Engineer: The target is a sulfatase-modifying factor enzyme-like domain-containing protein from Nitrospinaceae.

Target sequence: MKTAVRFLMAWSAWLCFAATASSAEFDDPSMVLIPEGQFVMGSGKAEDEPPHTVHLSAYYIDKHEVTQLQFEAVMDDNPSNFESPNHPVEQVTWYEARDYCLQVGKRLPTEAEWEKAARAGTSTIFYWGDAIDGDHAWYWDNSGKTTHPVGQKKPNPLGLFDAAGNVWEWVLDNYSDTYYTESPKRDPKGPFDGKYRSIRGGSWRDLEQTLRATRRNYELAAGRFDHIGFRCVREVE

Starting minibinder: MDFDDDEEFDEEVFYRFRQHPNYYEFYYHFQKNLPDIDFKTVKRDPKKQKKFYNLFKEFLKAKEKGNEDDFEELFKKYKDL

Computed backbone of the complex, before any changes:
């Protein structure tokens, strides 16, 4: 596939050589590879997050929330309330977040993909431990009532920034408080329909208990809030 | 954004009042004073949405009068929200 330029020659003929490129690398420094595997999703600390095992295919996830500069360059609009080019974009609907990711060759993460990446193999309340630590997140106590430039806090063990705090992040899934009890084991995508989409991670205006990595929330898909933005994922080819 | 006390409450009103410039301060006090109430339960129940909106209107009146020391007592009235 894409381990070297030499694999590009097959595209023009629509007849790709069957290349078994075992060492193909996706070399996008803005993303992190999340390997295929399972994890225990949910913690049971709230009724809508009962623990259950989920197996996810491999995917790449953005290290950062999408910035206002990035969003404006693609969508020719900046809806954000806290205007600064390196802050996360916010005041975006779920549809605009989805459309941005698609236009850059990505997609929104599923709720399961988001949680697996954010927790980075940990089972603690927060991905940094069991006690609040303002070195890892922008939240009510330290945000000064505004968003901040992406990547200023300490990342999680996989190199993701701001997976707690700054802005809530849209995910693909429709929200259902009972979905975890019905969830397929492999690559769950949420309920088929609904008017609410799940959001994850907490924001600059939230208290510490909202920053739990397994904490679920939701909003109307057409809603706009100065504390909701997003990041993208990409399929592994 | 101004709300008439006689305005019919619905899901659109619930969305609109959460756009008010003072909403984030109100939400902070809600989280602090009513920590046992999960906001997700409020967002999905129209009766709770209306009570939450009424609490917001009372918060704005208290703030306008400069009675910030009364916020805790105000929110406690809604402990069973």
């Amino acid at each position: 596939m894409k381990t070297a330029v030499r694999f590009l020659m097959a595209w023009s003929a629509w007849l790709c050589f069957a290349a078994t490129a075992s060492s193909a690398e996706f070399d996008d420094p803005s993303m992190v590879l999340i390997p295929e595997g399972q994890f225990v999703m949910g913690s049971g600390k709230a009724e809508d997050e009962p623990p259950h095992t989920v197996h996810l295919s491999a995917y790449y996830i953005d290290k950062h929330e999408v910035t206002q500069l990035q969003f404006e360059a693609v969508m020719d609009d900046n809806p954000s309330n806290f205007e600064s080019p390196n802050h996360p974009v916010e005041q975006v609907t779920w549809y605009e977040a989805r459309d941005y990711c698609l236009q850059v060759g990505k997609r929104l993460p599923t709720e399961a993909e988001w949680e697996k990446a954010a927790r980075a193999g940990t089972s603690t309340i927060f991905y940094w431990g069991d006690a609040i630590d303002g070195d890892h997140a922008w939240y009510w106590d330290n945000s000064g009532k505004t968003t901040h430039p992406v990547g200023q806090k300490k990342p999680n063990p996989l190199g993701l920034f701001d997976a707690a705090g700054n802005v809530w992040e849209w995910v693909l899934d429709n929200y259902s408080d009972t979905y975890y009890t019905e969830s397929p084991k492999r690559d769950p995508k949420g309920p088929f329909d609904g008017k609410y989409r799940s959001i994850r991670g907490g924001s600059w205006r939230d208290l510490e208990q909202t920053l739990r990595a397994t904490r679920r929330n939701y909003e109307l898909a057409a809603g706009r809030f100065d504390h909701i933005g997003f990041r993208c994922v990409r399929e592994v080819e | 954004m101004d709300f008439d006390d006689d305005e019919e409450f619905d899901e659109e009103v619930f969305y609109r009042f959460r756009q008010h410039p003072n909403y984030y301060e109100f939400y902070y006090h809600f989280q602090k004073n009513l920590p046992d109430i999960d906001f997700k339960t409020v967002k999905r129940d129209p009766k709770k949405q209306k009570k939450f909106y009424n609490l917001f209107k009372e918060f704005l009146k208290a703030k306008e009068k400069g009675n910030e020391d009364d916020f805790e007592e105000l929110f406690k009235k809604y402990k069973d929200l």

Analyst: All structures and outcomes here are a model's predictions, unverified by measurement.

Engineer: How does the binder with E11L, in helix 1, compare with the starting design?

Analyst: It is predicted to bind more weakly. Glutamate forms a salt bridge with target K195 and a hydrogen bond to Y196. Leucine rests against target L220 instead, which apparently does not make up for those polar contacts.

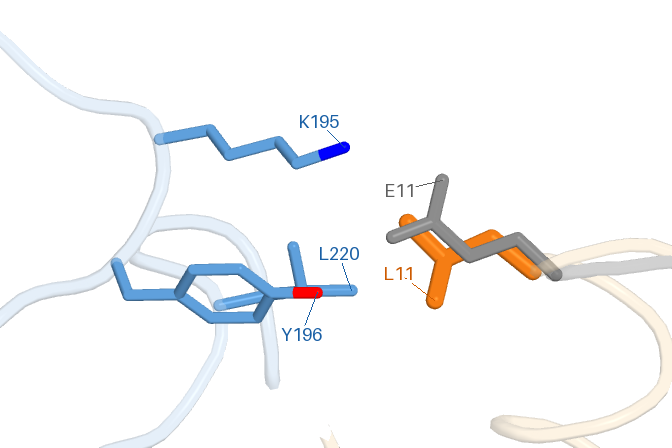
E11L near target K195, Y196 and L220, with the old side chain gray, the new one orange and target residues blue. Each close-up shows one of several predicted models, with close polar atoms joined by dashes; the description keeps to bonds found in a majority of the models.

Engineer: Is complex formation favoured by R44Y in helix 3 with F59Y in helix 4?

Analyst: The model strongly disfavours it and cannot place the binder reliably. Binder R44 pairs with target D177, which an uncharged tyrosine cannot do in the same way. F59 has no steady target contact, but either substitution could contribute.

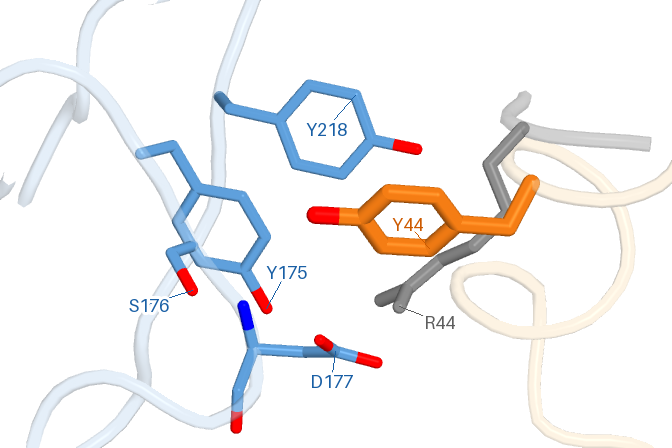
R44Y beside target Y175, D177 and Y218.

Engineer: Would E11D be preferred over the running best?

Analyst: Yes, it is predicted to bind better and becomes the running best. Aspartate keeps the bonds to target K195 and Y196 while also nestling against Y196 and L220, so the shorter acid seems to fit more snugly. It wins even though binder Q19 and R44 lose hydrogen bonds and D38 loses its salt bridge to target R215.

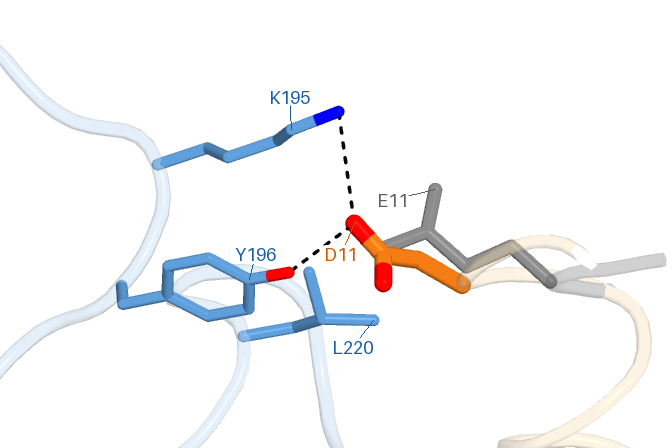
E11D beside target K195, Y196 and L220.

Engineer: With D11E, R18K and R44Y, would binding suffer?

Analyst: Yes, severely in the prediction, with no dependable placement. Binder R18, in helix 1, pairs with target E219 and lies against F225; lysine keeps the charge but lacks arginine's flat end. The design also gives up the shorter acid at 11 and the charge at 44, so blame cannot be assigned.

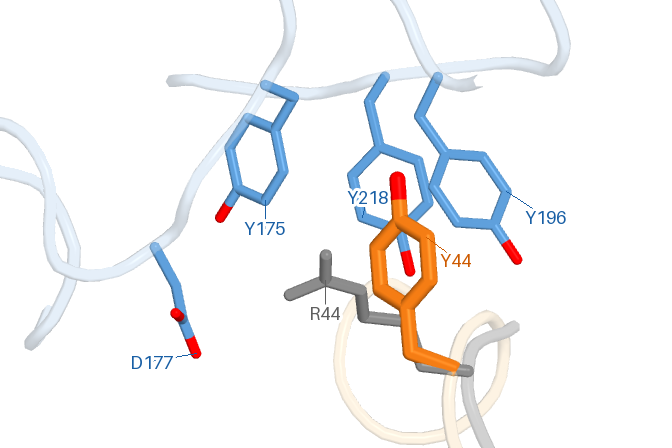
R44Y near target D177, Y196 and Y218, with the variant laid onto the earlier design's pose.

Engineer: Were the binder to carry K40R in helix 3, how would it fare?

Analyst: Likely on par with the running best, which stays. Both residues form a salt bridge with target D48 and hydrogen bonds with the backbone of R216 and Y218. Arginine leans on target R215 rather than R216, but either positive side chain seems to serve.

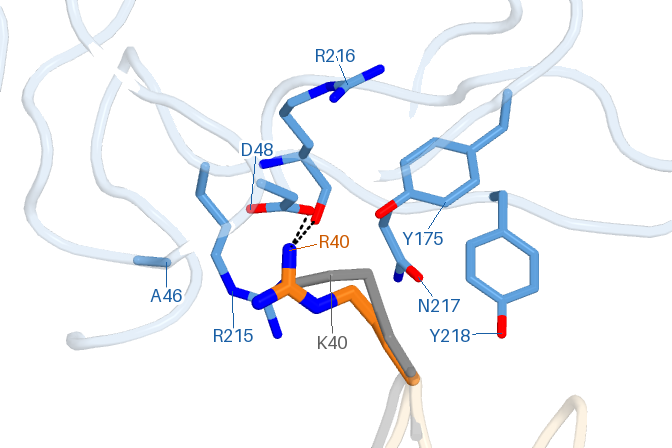
K40R among target D48, R215, R216 and Y218.

Engineer: How does Q31A, in helix 2, bind compared with the running best?

Analyst: Much more weakly, by prediction. Glutamine hydrogen-bonds to the backbone of target R205 and lies against L207. Alanine cannot make that bond and only grazes L207, which binder Y28 also lets go of. Glutamine's reach and polar tip probably anchor this helix.

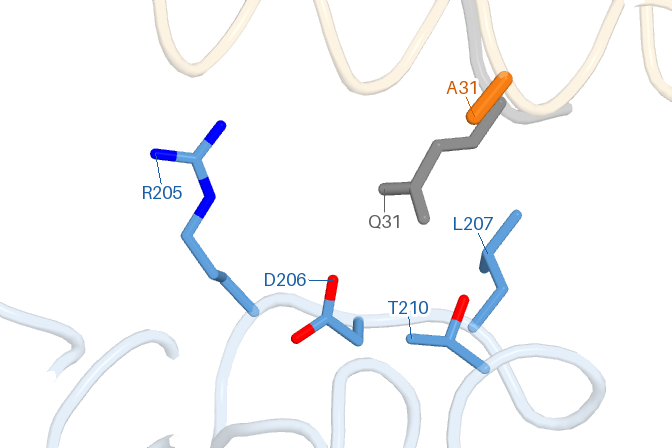
Q31A beside target R205 and L207.

Engineer: Do Y27S in helix 2 and R44Q favour the complex?

Analyst: They are predicted to disfavour it. Binder position 27 trades a ring resting on target R205 for a hydrogen bond to it. Q44 still lies against target Y218 but loses the salt bridge to D177, and binder Y28 leaves target L207. Lost charge and lost surface are both plausible causes.

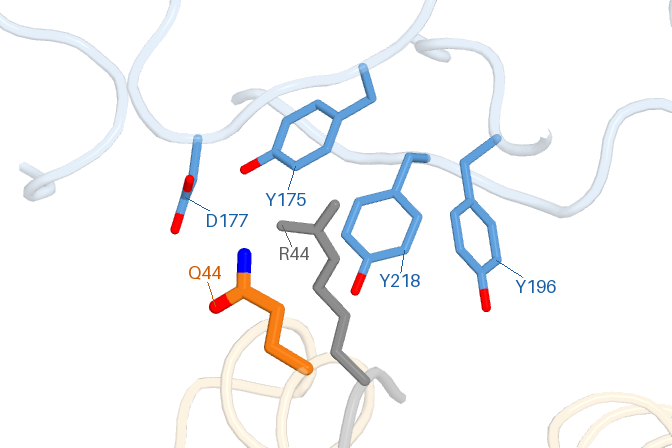
R44Q near target D177, Y196 and Y218.

Engineer: Would Y23K in helix 2 with K40E be preferred?

Analyst: No, the running best is expected to bind far better, and this design finds no reliable position. Binder Y23 only brushes target R205. K40E would put an acid beside target D48, turning attraction into repulsion, so it is the likelier cause, though not isolated.

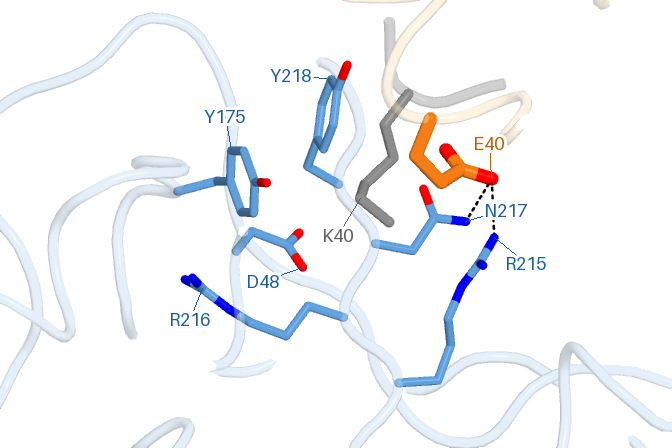
K40E near target D48, R215 and Y218.

Engineer: Would binding suffer with D11G and Y15I in helix 1, plus K40H?

Analyst: Yes, the predicted loss is large and the binder's placement uncertain. Glycine removes the acid facing target K195. Isoleucine cannot reproduce binder Y15's ring against target G223 and F225 or its hydrogen bond to the R224 backbone. Histidine is short and mostly uncharged, probably a poor partner for target D48.

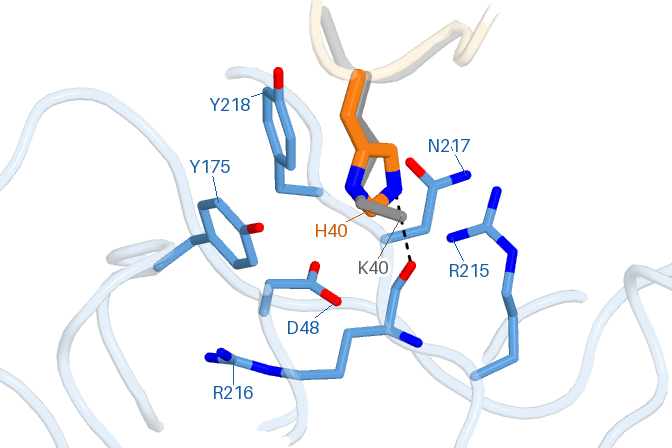
K40H near target D48, R216 and Y218.

Engineer: How would the binder fare with D10S, in a loop, plus D11E and K40R?

Analyst: Likely far worse. Binder position 10 has no steady target contact either way, and R40 behaves as it did alone. E11 keeps target K195 but loses Y196 and L220. That points to the longer acid, although the contacts hardly explain so large a drop.

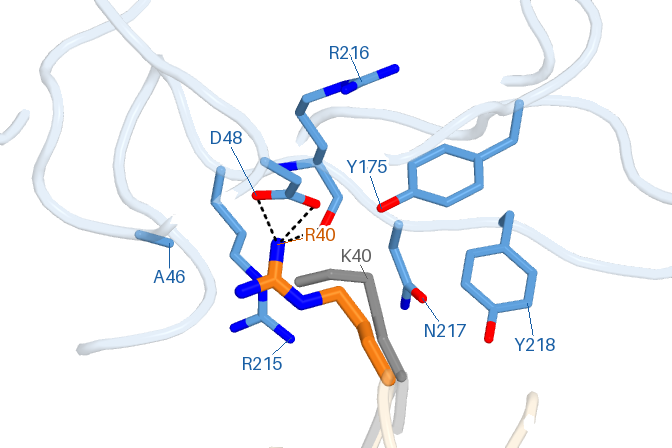
K40R beside target D48, R215 and Y218.

Engineer: How does a design with Y28F in helix 2, and K43Y and R44A in helix 3, bind?

Analyst: Far more weakly in the model, which cannot settle on a position. Binder Y28 lies against target W140 and L207, and phenylalanine keeps its ring. Binder K43 hydrogen-bonds to target N217 and the Y218 backbone, and pairs with E219. Removing that charge along with R44's plausibly matters more.

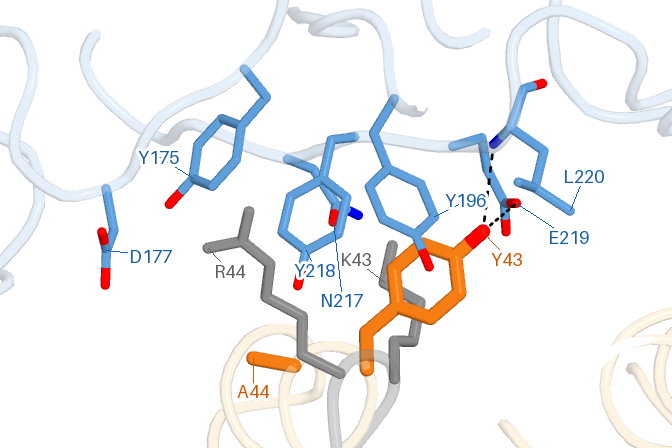
K43Y and R44A near target D177, N217, Y218 and E219.

Engineer: Is the complex favoured by D11W, Y15D and, in helix 2, Y24M?

Analyst: It is heavily disfavoured in the prediction, with no trustworthy placement. Tryptophan replaces the small acid at target K195, and aspartate replaces the ring against target F225. Binder Y24 only skims target W140 and R205, so the helix 1 substitutions are the stronger suspects.

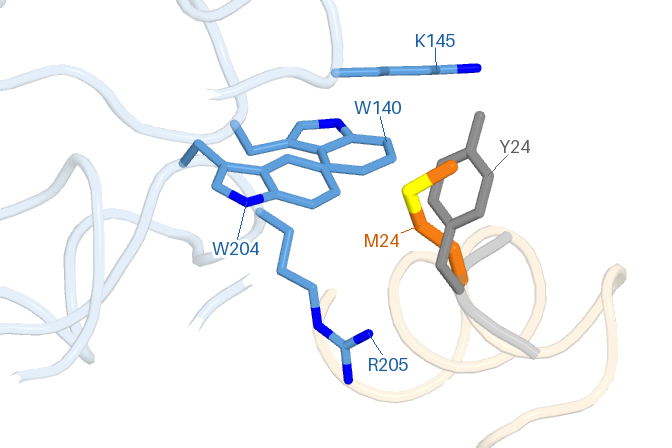
Y24M near target W140, K145 and R205.

Engineer: Would D11V, K40R and R44M be preferred over the running best?

Analyst: No, predicted binding is far worse and the arrangement unresolved. K40R was neutral alone, which suggests the trouble is the hydrophobic residues replacing the charged partners of target K195 and D177.

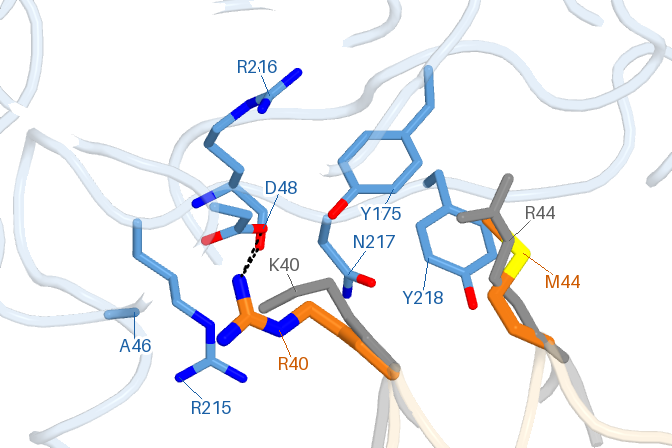
K40R and R44M near target D48, R215 and Y218.

Engineer: With Y23Q, Y24K and R44Y, would binding suffer?

Analyst: Yes, greatly, according to the model, which again cannot place the binder. Both original tyrosines contact the target only faintly, but K24 would add positive charge near target K145 and R205, while Y44 forfeits the pairing with D177. Either could hurt.

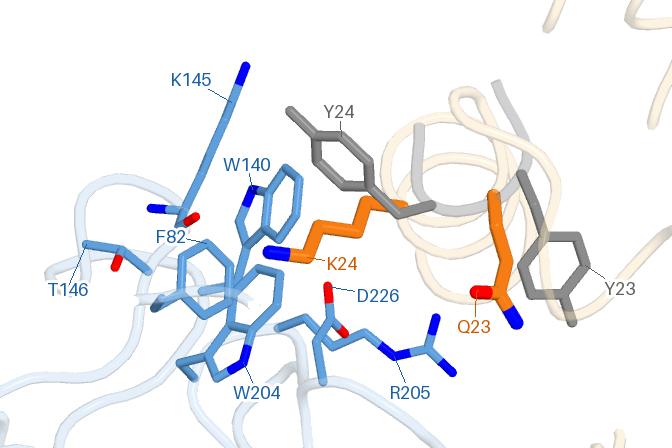
Y24K and Y23Q near target W140, K145 and R205, with the variant laid onto the earlier design's pose.

Engineer: How would the binder fare carrying Y24S and K40R?

Analyst: Likely better, and this becomes the running best. R40 keeps the hold on target D48 and was neutral alone, which points to Y24S or the combination. Like the tyrosine, serine just brushes target W140 and R205, now with W204 too, so the contacts do not explain the gain.

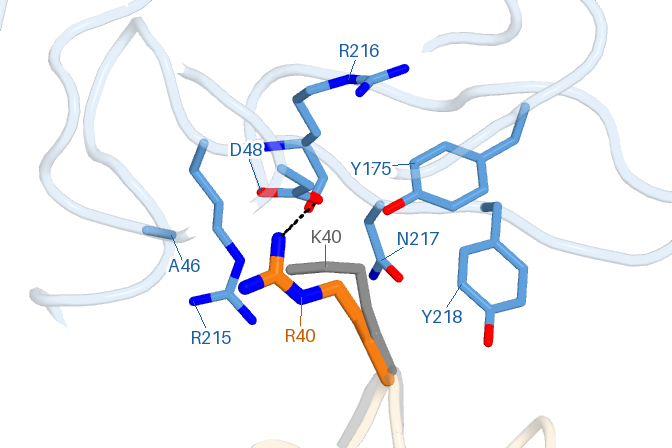
K40R among target D48, R215, N217 and Y218.

Engineer: How does a design with Y28D, T41K in helix 3 and N54K in helix 4 bind?

Analyst: It is predicted to bind more tightly, and all three are kept. Binder D28 gives up the tyrosine's contact with target L207, stays against W140 and gains salt bridges to K145 and R205. Binder S24 and Q31 gain hydrogen bonds with target R205. K41 only grazes target E47, and K54 has no steady contact. An acid suiting this positive patch is the natural inference, but Y28D is not isolated.

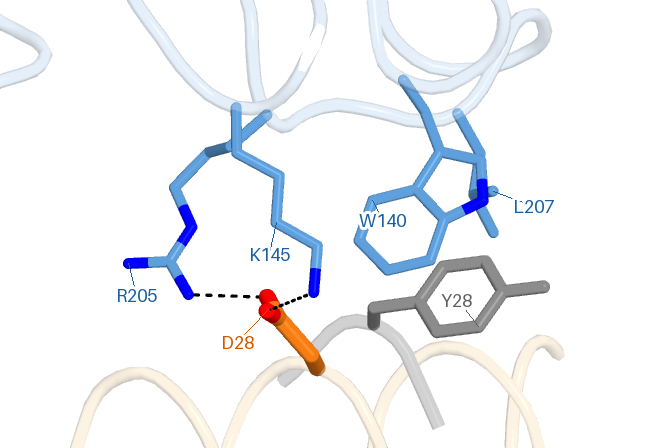
Y28D beside target W140, K145, R205 and L207.

Engineer: Which design is best overall?

Analyst: That one, with E11D, Y24S, Y28D, K40R, T41K and N54K. It is predicted to bind far better than the start, with a confidently modelled interface.

Final sequence: MDFDDDEEFDDEVFYRFRQHPNYSEFYDHFQKNLPDIDFRKVKRDPKKQKKFYKLFKEFLKAKEKGNEDDFEELFKKYKDL

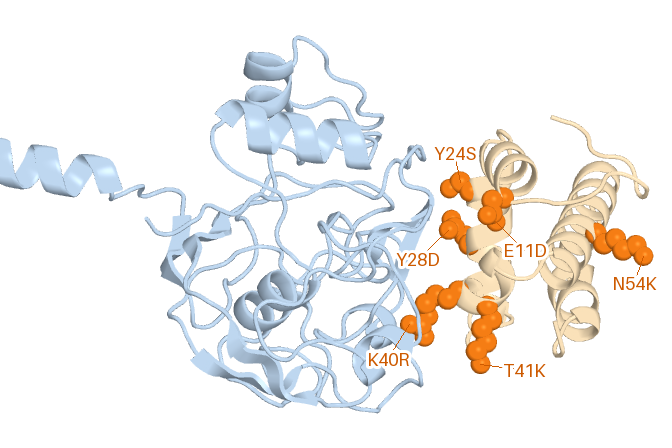
The final complex, with the target pale blue, the binder pale orange and side chains that differ from the start as orange spheres.

Engineer: What does this target want from a binder?

Analyst: The predictions favour charges matched patch by patch. In helix 1, that means a short acid at 11 for target K195 and Y196, alongside Y15 against F225 and R18 paired with E219. In helix 2, they favour glutamine at 31 for the target's R205 backbone and L207 and, less certainly, serine at 24, tyrosine at 27 and an acid at 28 facing K145 and R205.

Helix 3 does best positively charged, with lysine or arginine at 40 for target D48, and K43 for N217 and E219. Every design replacing binder R44 fares worse, though it never changes alone and finally rests on target Y196 and Y218 without the D177 salt bridge. The predictions argue against a hydrophobic residue at 11, alanine at 31 and, from combined substitutions only, losing the ring at 15 or the positive charges at 40, 43 and 44.